The target is a nucleotidyltransferase from Bacteria candidate phyla, possibly a single domain of the protein: MNNALESITDDFNKALNRLSEALELAPTRIHKDATIQRFEFCFELSWKTIKLFLNNQGIECKSPRDCFRRAADYGLIDNPARWFDFLDARNLIAHTYNIKTADKIYKKAAIFRKNAQKLLNELKEQ

The starting nanobody, numbered sequentially along its chain, is: DVQLQASGGGSVQAGGSLRLSCVASQNILSMAAVGWYRQVPGSQRERVALIGRQNIYYAGSVEGRFTISRDNAKNSIYLQMNNLKPEDSAVYYCRAFYGRIYWGQGTQVTVSS

Backbone model:
């Protein structure tokens, strides 16, 4: 693992730890809002880490969807469809933020945490 | 859990050929990606050839000389290595993804000038 990939992988790990901390708190409105912000940041790092990893393998991906599809093809994640669901949740933050969408995103963040940890583990095994 | 048993390594003169085999303990049809990596002491493992769900990947240095294949009936993955060069000398590992990455035991390939 080269220095640039190692650095972004470390950032992803730290972001995932901060997301996990927020998810362990009681689900008050303030704690859910914090969780959503940490989910957004951690999600961005997840696909950018995939992008850099694949680029080091000579594989270019140009969007989050493309990067998830190629990651599944390469054997880094099980099912790109689940990662498409995480992208949809991230996009709700940018376009339609209210109490109902916040609760939906919060539930997706909990599922994302588990999948992101699995991805991080696979990346560290490369 | 998946167990992978690699074989077929050995010593060969430059220009020669070898065929590596890897037998999986589980049905390889259920595996997302299967292939071969190699490692020289002191270096990182590098992908040599990989069969994904939609694509087959080769390292640039082996393209045209190596061919990856699989035989689902025998639960096996093969790497045909032709026109071998001294720089192909390495320990070769088979790799499969089935929920996570699994590695086989290495098999040594040594190519002499």
């Amino acid at each position: 693992m080269n220095n640039a990939l190692e650095s972004i992988t470390d950032d992803f790990n730290k972001a995932l730890n901060r997301l996990s901390e927020a998810l362990e708190l009681a689900p008050t409105r303030i704690h859910k809002d914090a969780t959503i912000q940490r989910f957004e940041f951690c999600f961005e790092l997840s696909w950018k880490t995939i992008k850099l990893f694949l680029n080091n393998q000579g594989i270019e991906c140009k969007s989050p969807r493309d990067c998830f599809r190629r990651a599944a093809d390469y054997g880094l994640i099980d099912n790109p469809a689940r990662w498409f669901d995480f992208l949809d949740a991230r996009n709700l933050i940018a376009h339609t933020y209210n109490i109902k969408t916040a609760d939906k995103i919060y539930k997706k963040a909990a599922i994302f945490r588990k999948n992101a940890q699995k991805l991080l583990n696979e990346l560290k095994e490369q | 859990d998946v167990q992978l048993q690699a074989s077929g390594g050995g010593s060969v003169q430059a220009g020669g050929s070898l065929r590596l085999s890897c037998v999986a303990s589980q049905n390889i049809l259920s595996m997302a990606a299967v292939g071969w990596y190699r490692q020289v002491p002191g270096s990182q493992r590098e992908r040599v050839a990989l069969i994904g769900r939609q694509n087959i990947y080769y390292a640039g240095s082996v393209e045209g000389r190596f061919t990856i294949s699989r035989d689902n009936a025998k639960n096996s993955i093969y790497l045909q290595m032709n026109n071998l060069k001294p720089e192909d000398s390495a320990v070769y590992y088979c790799r499969a993804f089935y929920g996570r990455i699994y590695w086989g035991q290495g098999t040594q390939v040594t190519v002499s000038s």

Every structure and every effect on binding described here is a computed prediction, not a measurement.

## Candidate 1

M31I + Q54E outperforms the starting design in silico. In the binder's CDR2, Gln54 offers only a backbone hydrogen bond to the target's Asp73. Glu54 keeps that bond and adds a salt bridge to the target's Arg69. This charge pairing is the likeliest source of the gain, since CDR1 position 31 has no lasting contact before or after. Framework Arg47 stops resting against the target's Tyr74. Both replacements carry forward.

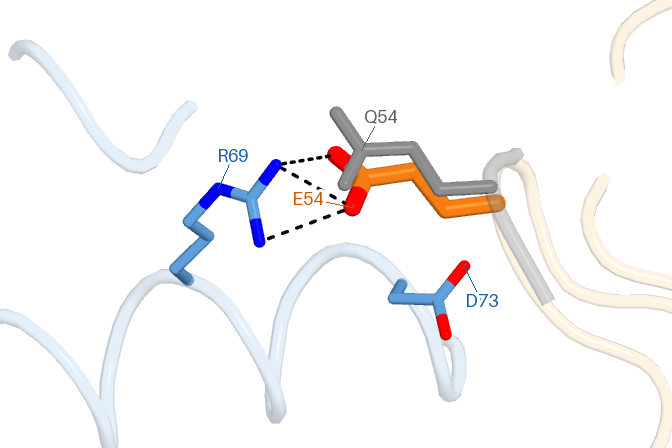
Q54E beside target Arg69 and Asp73, with the old side chain in gray, the new one in orange and target residues in blue. The close-ups each come from a single predicted structure, whose polar contacts are dashed; some don't hold up in repeat predictions, and the text doesn't count them.

## Candidate 2

N55T + F97R + Y98K is strongly disfavored by the calculation. In CDR3, Phe97 lies across the target's Gly75, Leu76, Ile77 and Glu122. Arg97 gives up most of that packing for a backbone bond to Gly75 and salt bridges to Asp78 and Glu122. The binder's Thr55 still bonds to target Asp73 and Lys98 makes no stable contact, but Glu54 loses its salt bridge. The new charge pairs may be poor compensation for a snug ring.

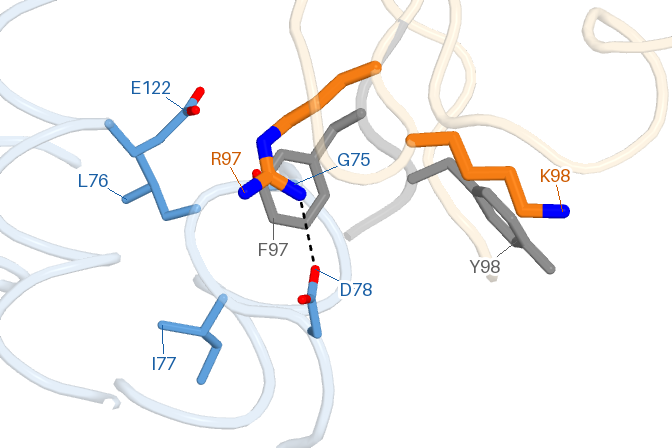
F97R and Y98K with target Gly75 through Asp78 and Glu122.

## Candidate 3

With R95K + F97L + Y98F, all in CDR3, predicted affinity is far lower. The binder cannot be placed reliably, so only the old contacts offer clues. Its Arg95 donates hydrogen bonds to the target backbone at Tyr74 and Gly75, which lysine's single amino group may struggle to bridge. Leucine also lacks the broad face of Phe97.

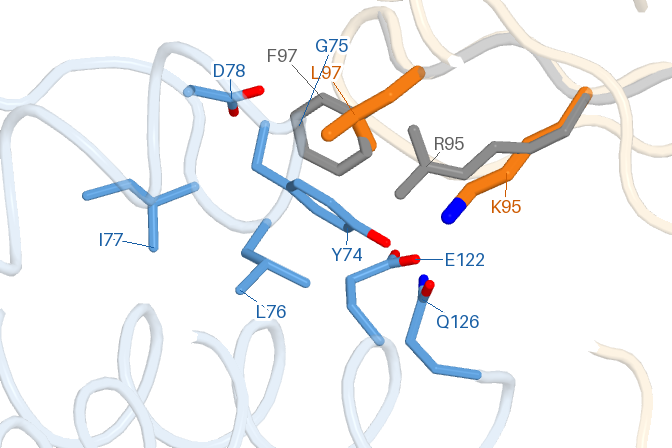
F97L and R95K overlaid on the earlier pose, near target Tyr74 through Asp78 and Glu122.

## Candidate 4

The predicted effect of N55K + Y57L is sharply negative, and the binding mode becomes uncertain. Both original CDR2 residues hydrogen-bond to the target's Asp73, and Tyr57 also nestles against target Ile59 and Tyr74. Leucine has neither ring nor hydroxyl, while lysine, though opposite in charge to the aspartate, may be too long to stand in for asparagine.

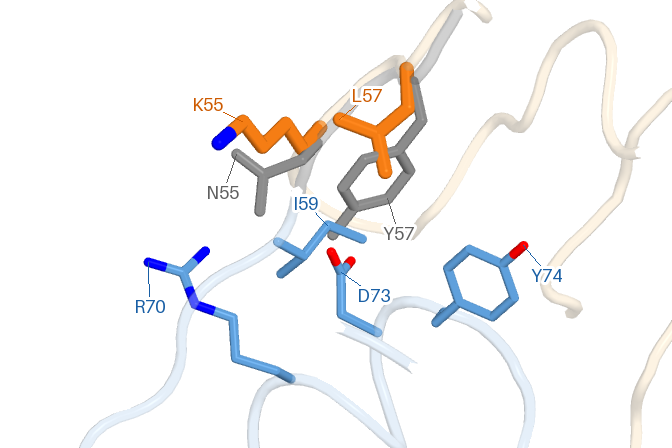
Y57L and N55K overlaid on the earlier pose, near target Ile59, Arg70, Asp73 and Tyr74.

## Candidate 5

L50R + E54D + I101V underperforms badly in silico, with no dependable docking arrangement. The binder's Leu50 gives the target's Tyr74 a hydrophobic neighbor, and arginine puts a long, charged group there instead. The other replacements shorten side chains that reach target Arg69 and Glu122. Any of the three could contribute.

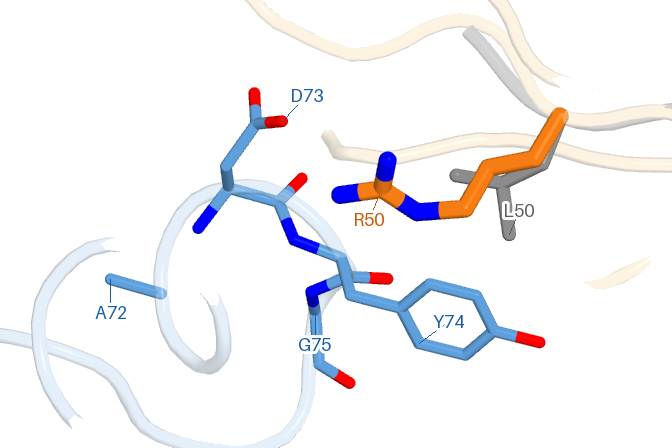
L50R overlaid on the earlier pose, near target Ala72 through Gly75.

## Candidate 6

The calculation heavily disfavors R53G + R95D and settles on no clear complex. The binder's Arg53 holds target Asp73 through its backbone, which glycine could still do, albeit with more flexibility. Asp95 looks more disruptive: it cannot donate arginine's bonds to the target's Tyr74 and Gly75 carbonyls, and it brings negative charge to an acidic surface.

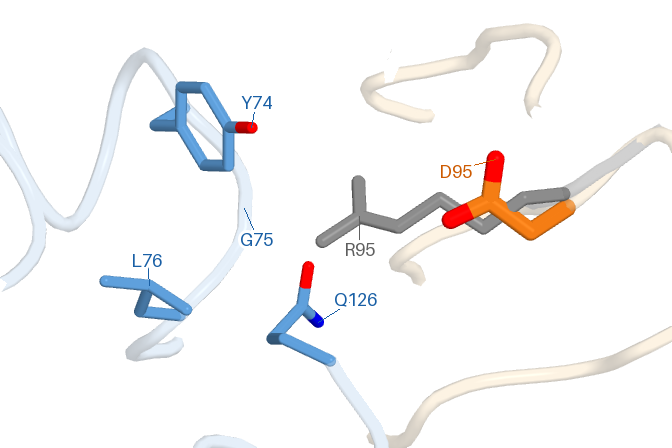
R95D overlaid on the earlier pose, near target Tyr74, Gly75, Leu76 and Gln126.

## Candidate 7

For L50V + Y57F, predicted affinity falls steeply and the binder's position is unresolved. Both CDR2 replacements are conservative. Still, valine has less reach toward the target's Tyr74, and phenylalanine lacks the hydroxyl for bonding to Asp73. The fit here may be tight enough for small deletions to matter.

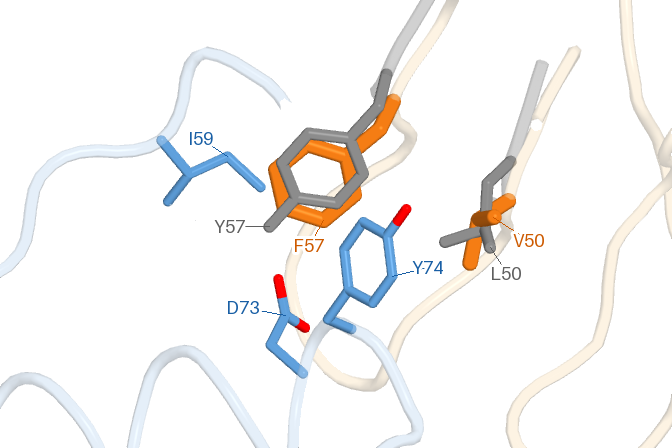
Y57F and L50V with target Ile59, Asp73 and Tyr74.

## Candidate 8

G52D + Y57R + R95G has a strongly negative predicted effect, leaving no trustworthy pose. The binder's Gly52 just grazes target Asp73, so an aspartate there risks crowding and repulsion. The other replacements remove the Tyr57 ring and the Arg95 side chain, both of which engage that same target loop.

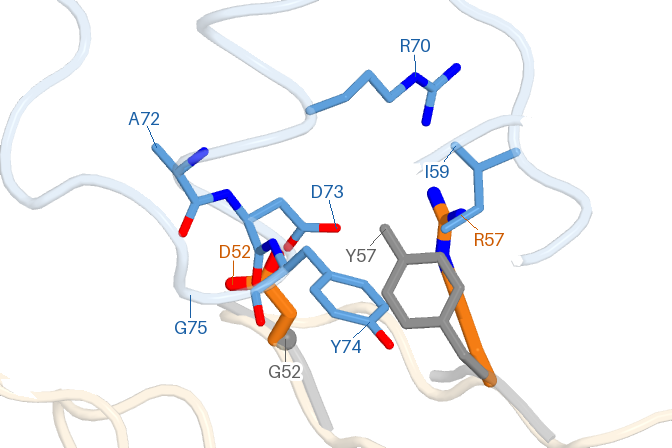
Y57R and G52D overlaid on the earlier pose, near target Ile59, Arg70 and Ala72 through Gly75.

## Candidate 9

A33S + V34M + I101S outperforms the best design so far by a wide margin in silico. In CDR1, Ala33 only brushes the target, whereas Ser33 hydrogen-bonds to the backbone of its Asp73. In CDR3, Ile101 leans against target Glu122 and bonds to it through the backbone. Ser101 keeps that bond and adds one from its hydroxyl, and the binder's Arg95 gains a salt bridge to the same glutamate.

Small hydroxyl side chains seem well suited to these polar spots, though no replacement is tested alone. The binder's Met34 has no persistent target contact, so any role it plays is probably indirect. All three carry forward.

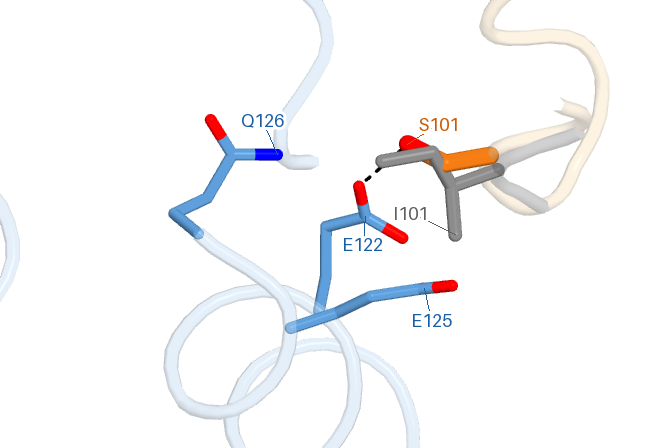
I101S with target Glu122, Glu125 and Gln126.

## Candidate 10

R95Y + R100N + S101R is markedly disfavored by the calculation, which cannot seat the binder with confidence. Tyrosine cannot reproduce the Arg95 salt bridge to target Glu122, and is unlikely to match its two backbone bonds. The binder's Arg101 supplies a positive charge nearby but sacrifices the serine hydroxyl. Its Arg100 has only a glancing contact to lose.

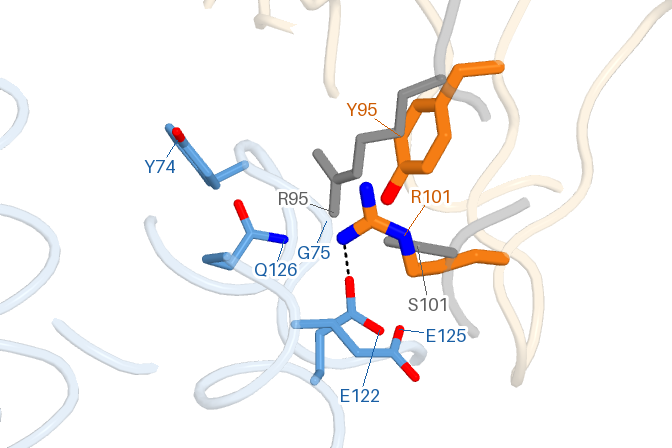
S101R and R95Y with target Tyr74, Gly75, Glu122, Glu125 and Gln126.

## Candidate 11

Predicted affinity is much lower for L50Y + R53K + Y57K, and no convincing complex emerges. Tyrosine may be too bulky for the space where the binder's Leu50 meets target Tyr74. Lys57 keeps a hydrogen-bond donor for target Asp73 but loses the ring that covers Ile59. Binder position 53, with its backbone contact, is a less obvious suspect.

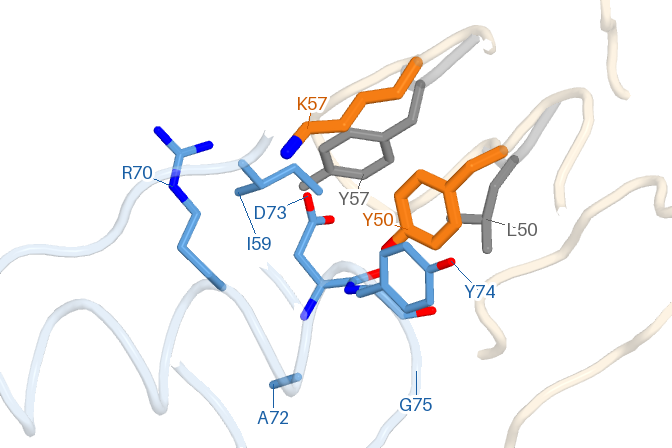
Y57K and L50Y overlaid on the earlier pose, near target Ile59, Arg70 and Ala72 through Gly75.

## Candidate 12

S33E + G99N + S101N underperforms severely in silico, its placement left in doubt. Each replacement enlarges a small binder residue that hydrogen-bonds to the target: Ser33 to Asp73, Gly99 to Asp78 and Ser101 to Glu122. Crowding is plausible, and glutamate also brings a like charge toward Asp73.

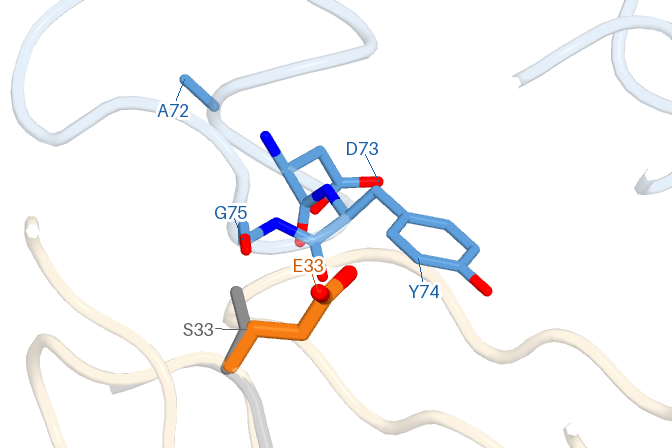
S33E overlaid on the earlier pose, near target Ala72 through Gly75.

## Candidate 13

The predicted effect of S33V + N55Y + Y57R is large and negative, with no reliable orientation for the binder. All three original residues bond to the target's Asp73. Valine has no hydroxyl, and the other two newcomers differ greatly in shape from the residues they replace, so this network probably comes apart.

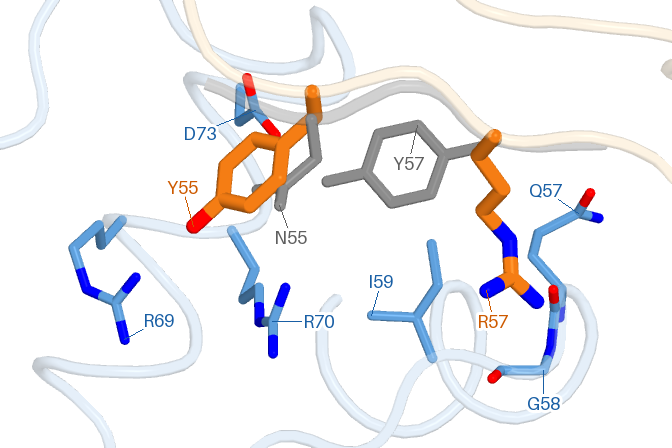
Y57R and N55Y overlaid on the earlier pose, near target Ile59, Arg69, Arg70 and Asp73.

## Candidate 14

G99S + S101L gives far lower predicted affinity. The binder's Ser99 keeps the backbone bond to target Asp78 and adds one to Lys118. Leu101, however, loses both bonds to target Glu122 and rests against Glu125 instead. The binder's Arg95 also loses its salt bridge and its bond to target Gly75. A new bond from framework Tyr37 to target Tyr74 apparently cannot offset the weakened grip on Glu122.

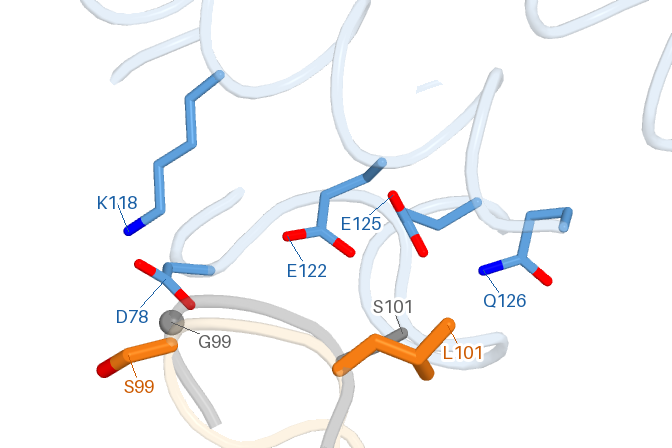
S101L and G99S with target Asp78, Lys118, Glu122, Glu125 and Gln126.

## Candidate 15

The calculation strongly disfavors N55P + S101Y and yields no credible binding mode. The binder's Asn55 bonds to target Asp73 through both backbone and side chain, and proline can donate from neither. At binder position 101, tyrosine retains a hydroxyl but probably holds it too far out to meet target Glu122 as serine does.

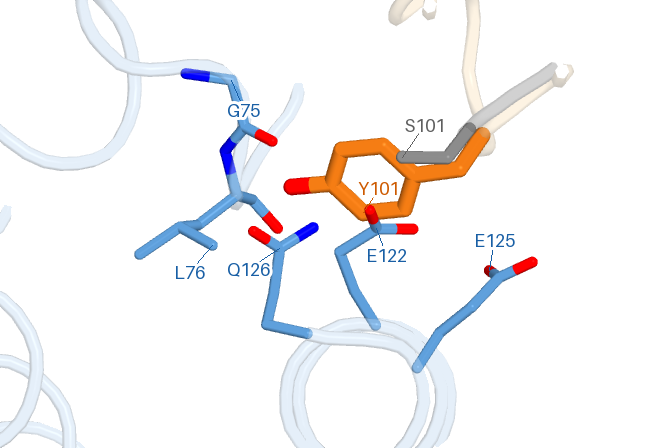
S101Y overlaid on the earlier pose, near target Gly75, Leu76, Glu122, Glu125 and Gln126.

## Candidate 16

E54R + F97H underperforms by a wide margin in silico. Reversing the charge at binder position 54 removes the salt bridge to target Arg69. His97 gains hydrogen bonds to the target's Gly75 and Asp78 but no longer covers Leu76 and Ile77. As in candidate 2, a more polar residue 97 coincides with loss of the Arg69 pairing, so the two costs cannot be separated.

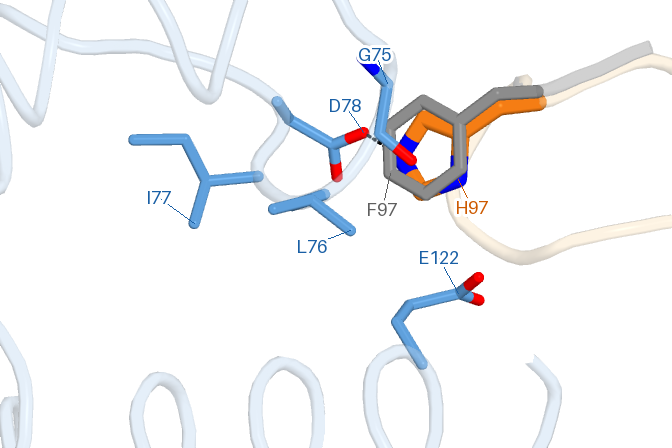
F97H with target Gly75 through Asp78 and Glu122.

## Candidate 17

With S33G + L50A, the predicted effect is negative. The binder's Gly33 loses the bond to the target's Asp73 backbone, and Ala50 no longer reaches Tyr74. Nearby, binder Tyr57 packs less against Asp73, and Glu54 sits close to that like charge. Trimming these side chains seems to loosen the hold on the loop.

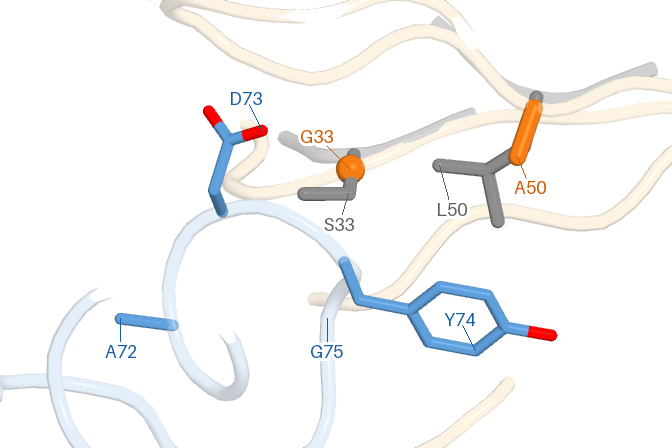
S33G and L50A with target Ala72 through Gly75.

## The best design overall

Candidate 9 is the best design, carrying M31I + A33S + V34M + Q54E + I101S, and its predicted affinity is far higher than at the start.

Its sequence is: DVQLQASGGGSVQAGGSLRLSCVASQNILSIASMGWYRQVPGSQRERVALIGRENIYYAGSVEGRFTISRDNAKNSIYLQMNNLKPEDSAVYYCRAFYGRSYWGQGTQVTVSS

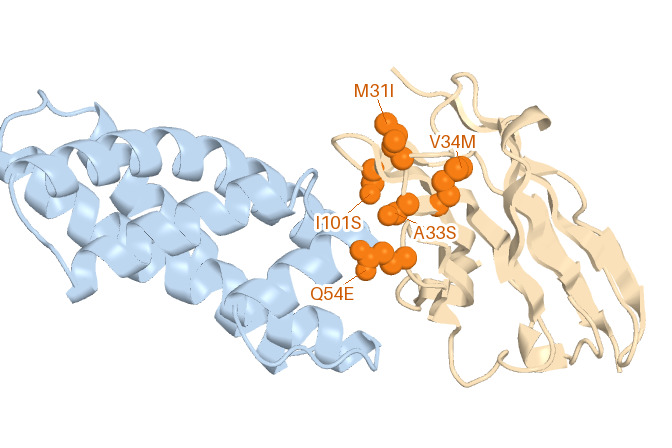
The whole final complex, with the target in pale blue, the binder in pale orange and side chains that differ from the start as orange spheres.

## What this target wants

The predictions favor a binder that surrounds the target's Asp73 to Asp78 loop with well-placed hydrogen bonds. Binder Ser33, Asn55, Tyr57 and the backbone of residues 53 and 54 converge on Asp73, while Gly99 meets Asp78. On either side, the calculations favor binder Glu54 opposite target Arg69, and a small hydroxyl at binder position 101 opposite Glu122. The binder's Arg95 links that glutamate to the loop's backbone.

The preferred packing comes from binder Leu50 against target Tyr74, Tyr57 against Ile59, and Phe97 across Gly75 to Ile77. Framework Gln44 and Arg47 add bonds to the target backbone at Met1 and Gln57.

Because replacements come in groups, individual preferences remain inferences. The predictions argue against enlarging the binder's two serines, resizing Leu50, replacing Tyr57 or Arg95, and trading Phe97 for a polar side chain, even one that makes extra bonds.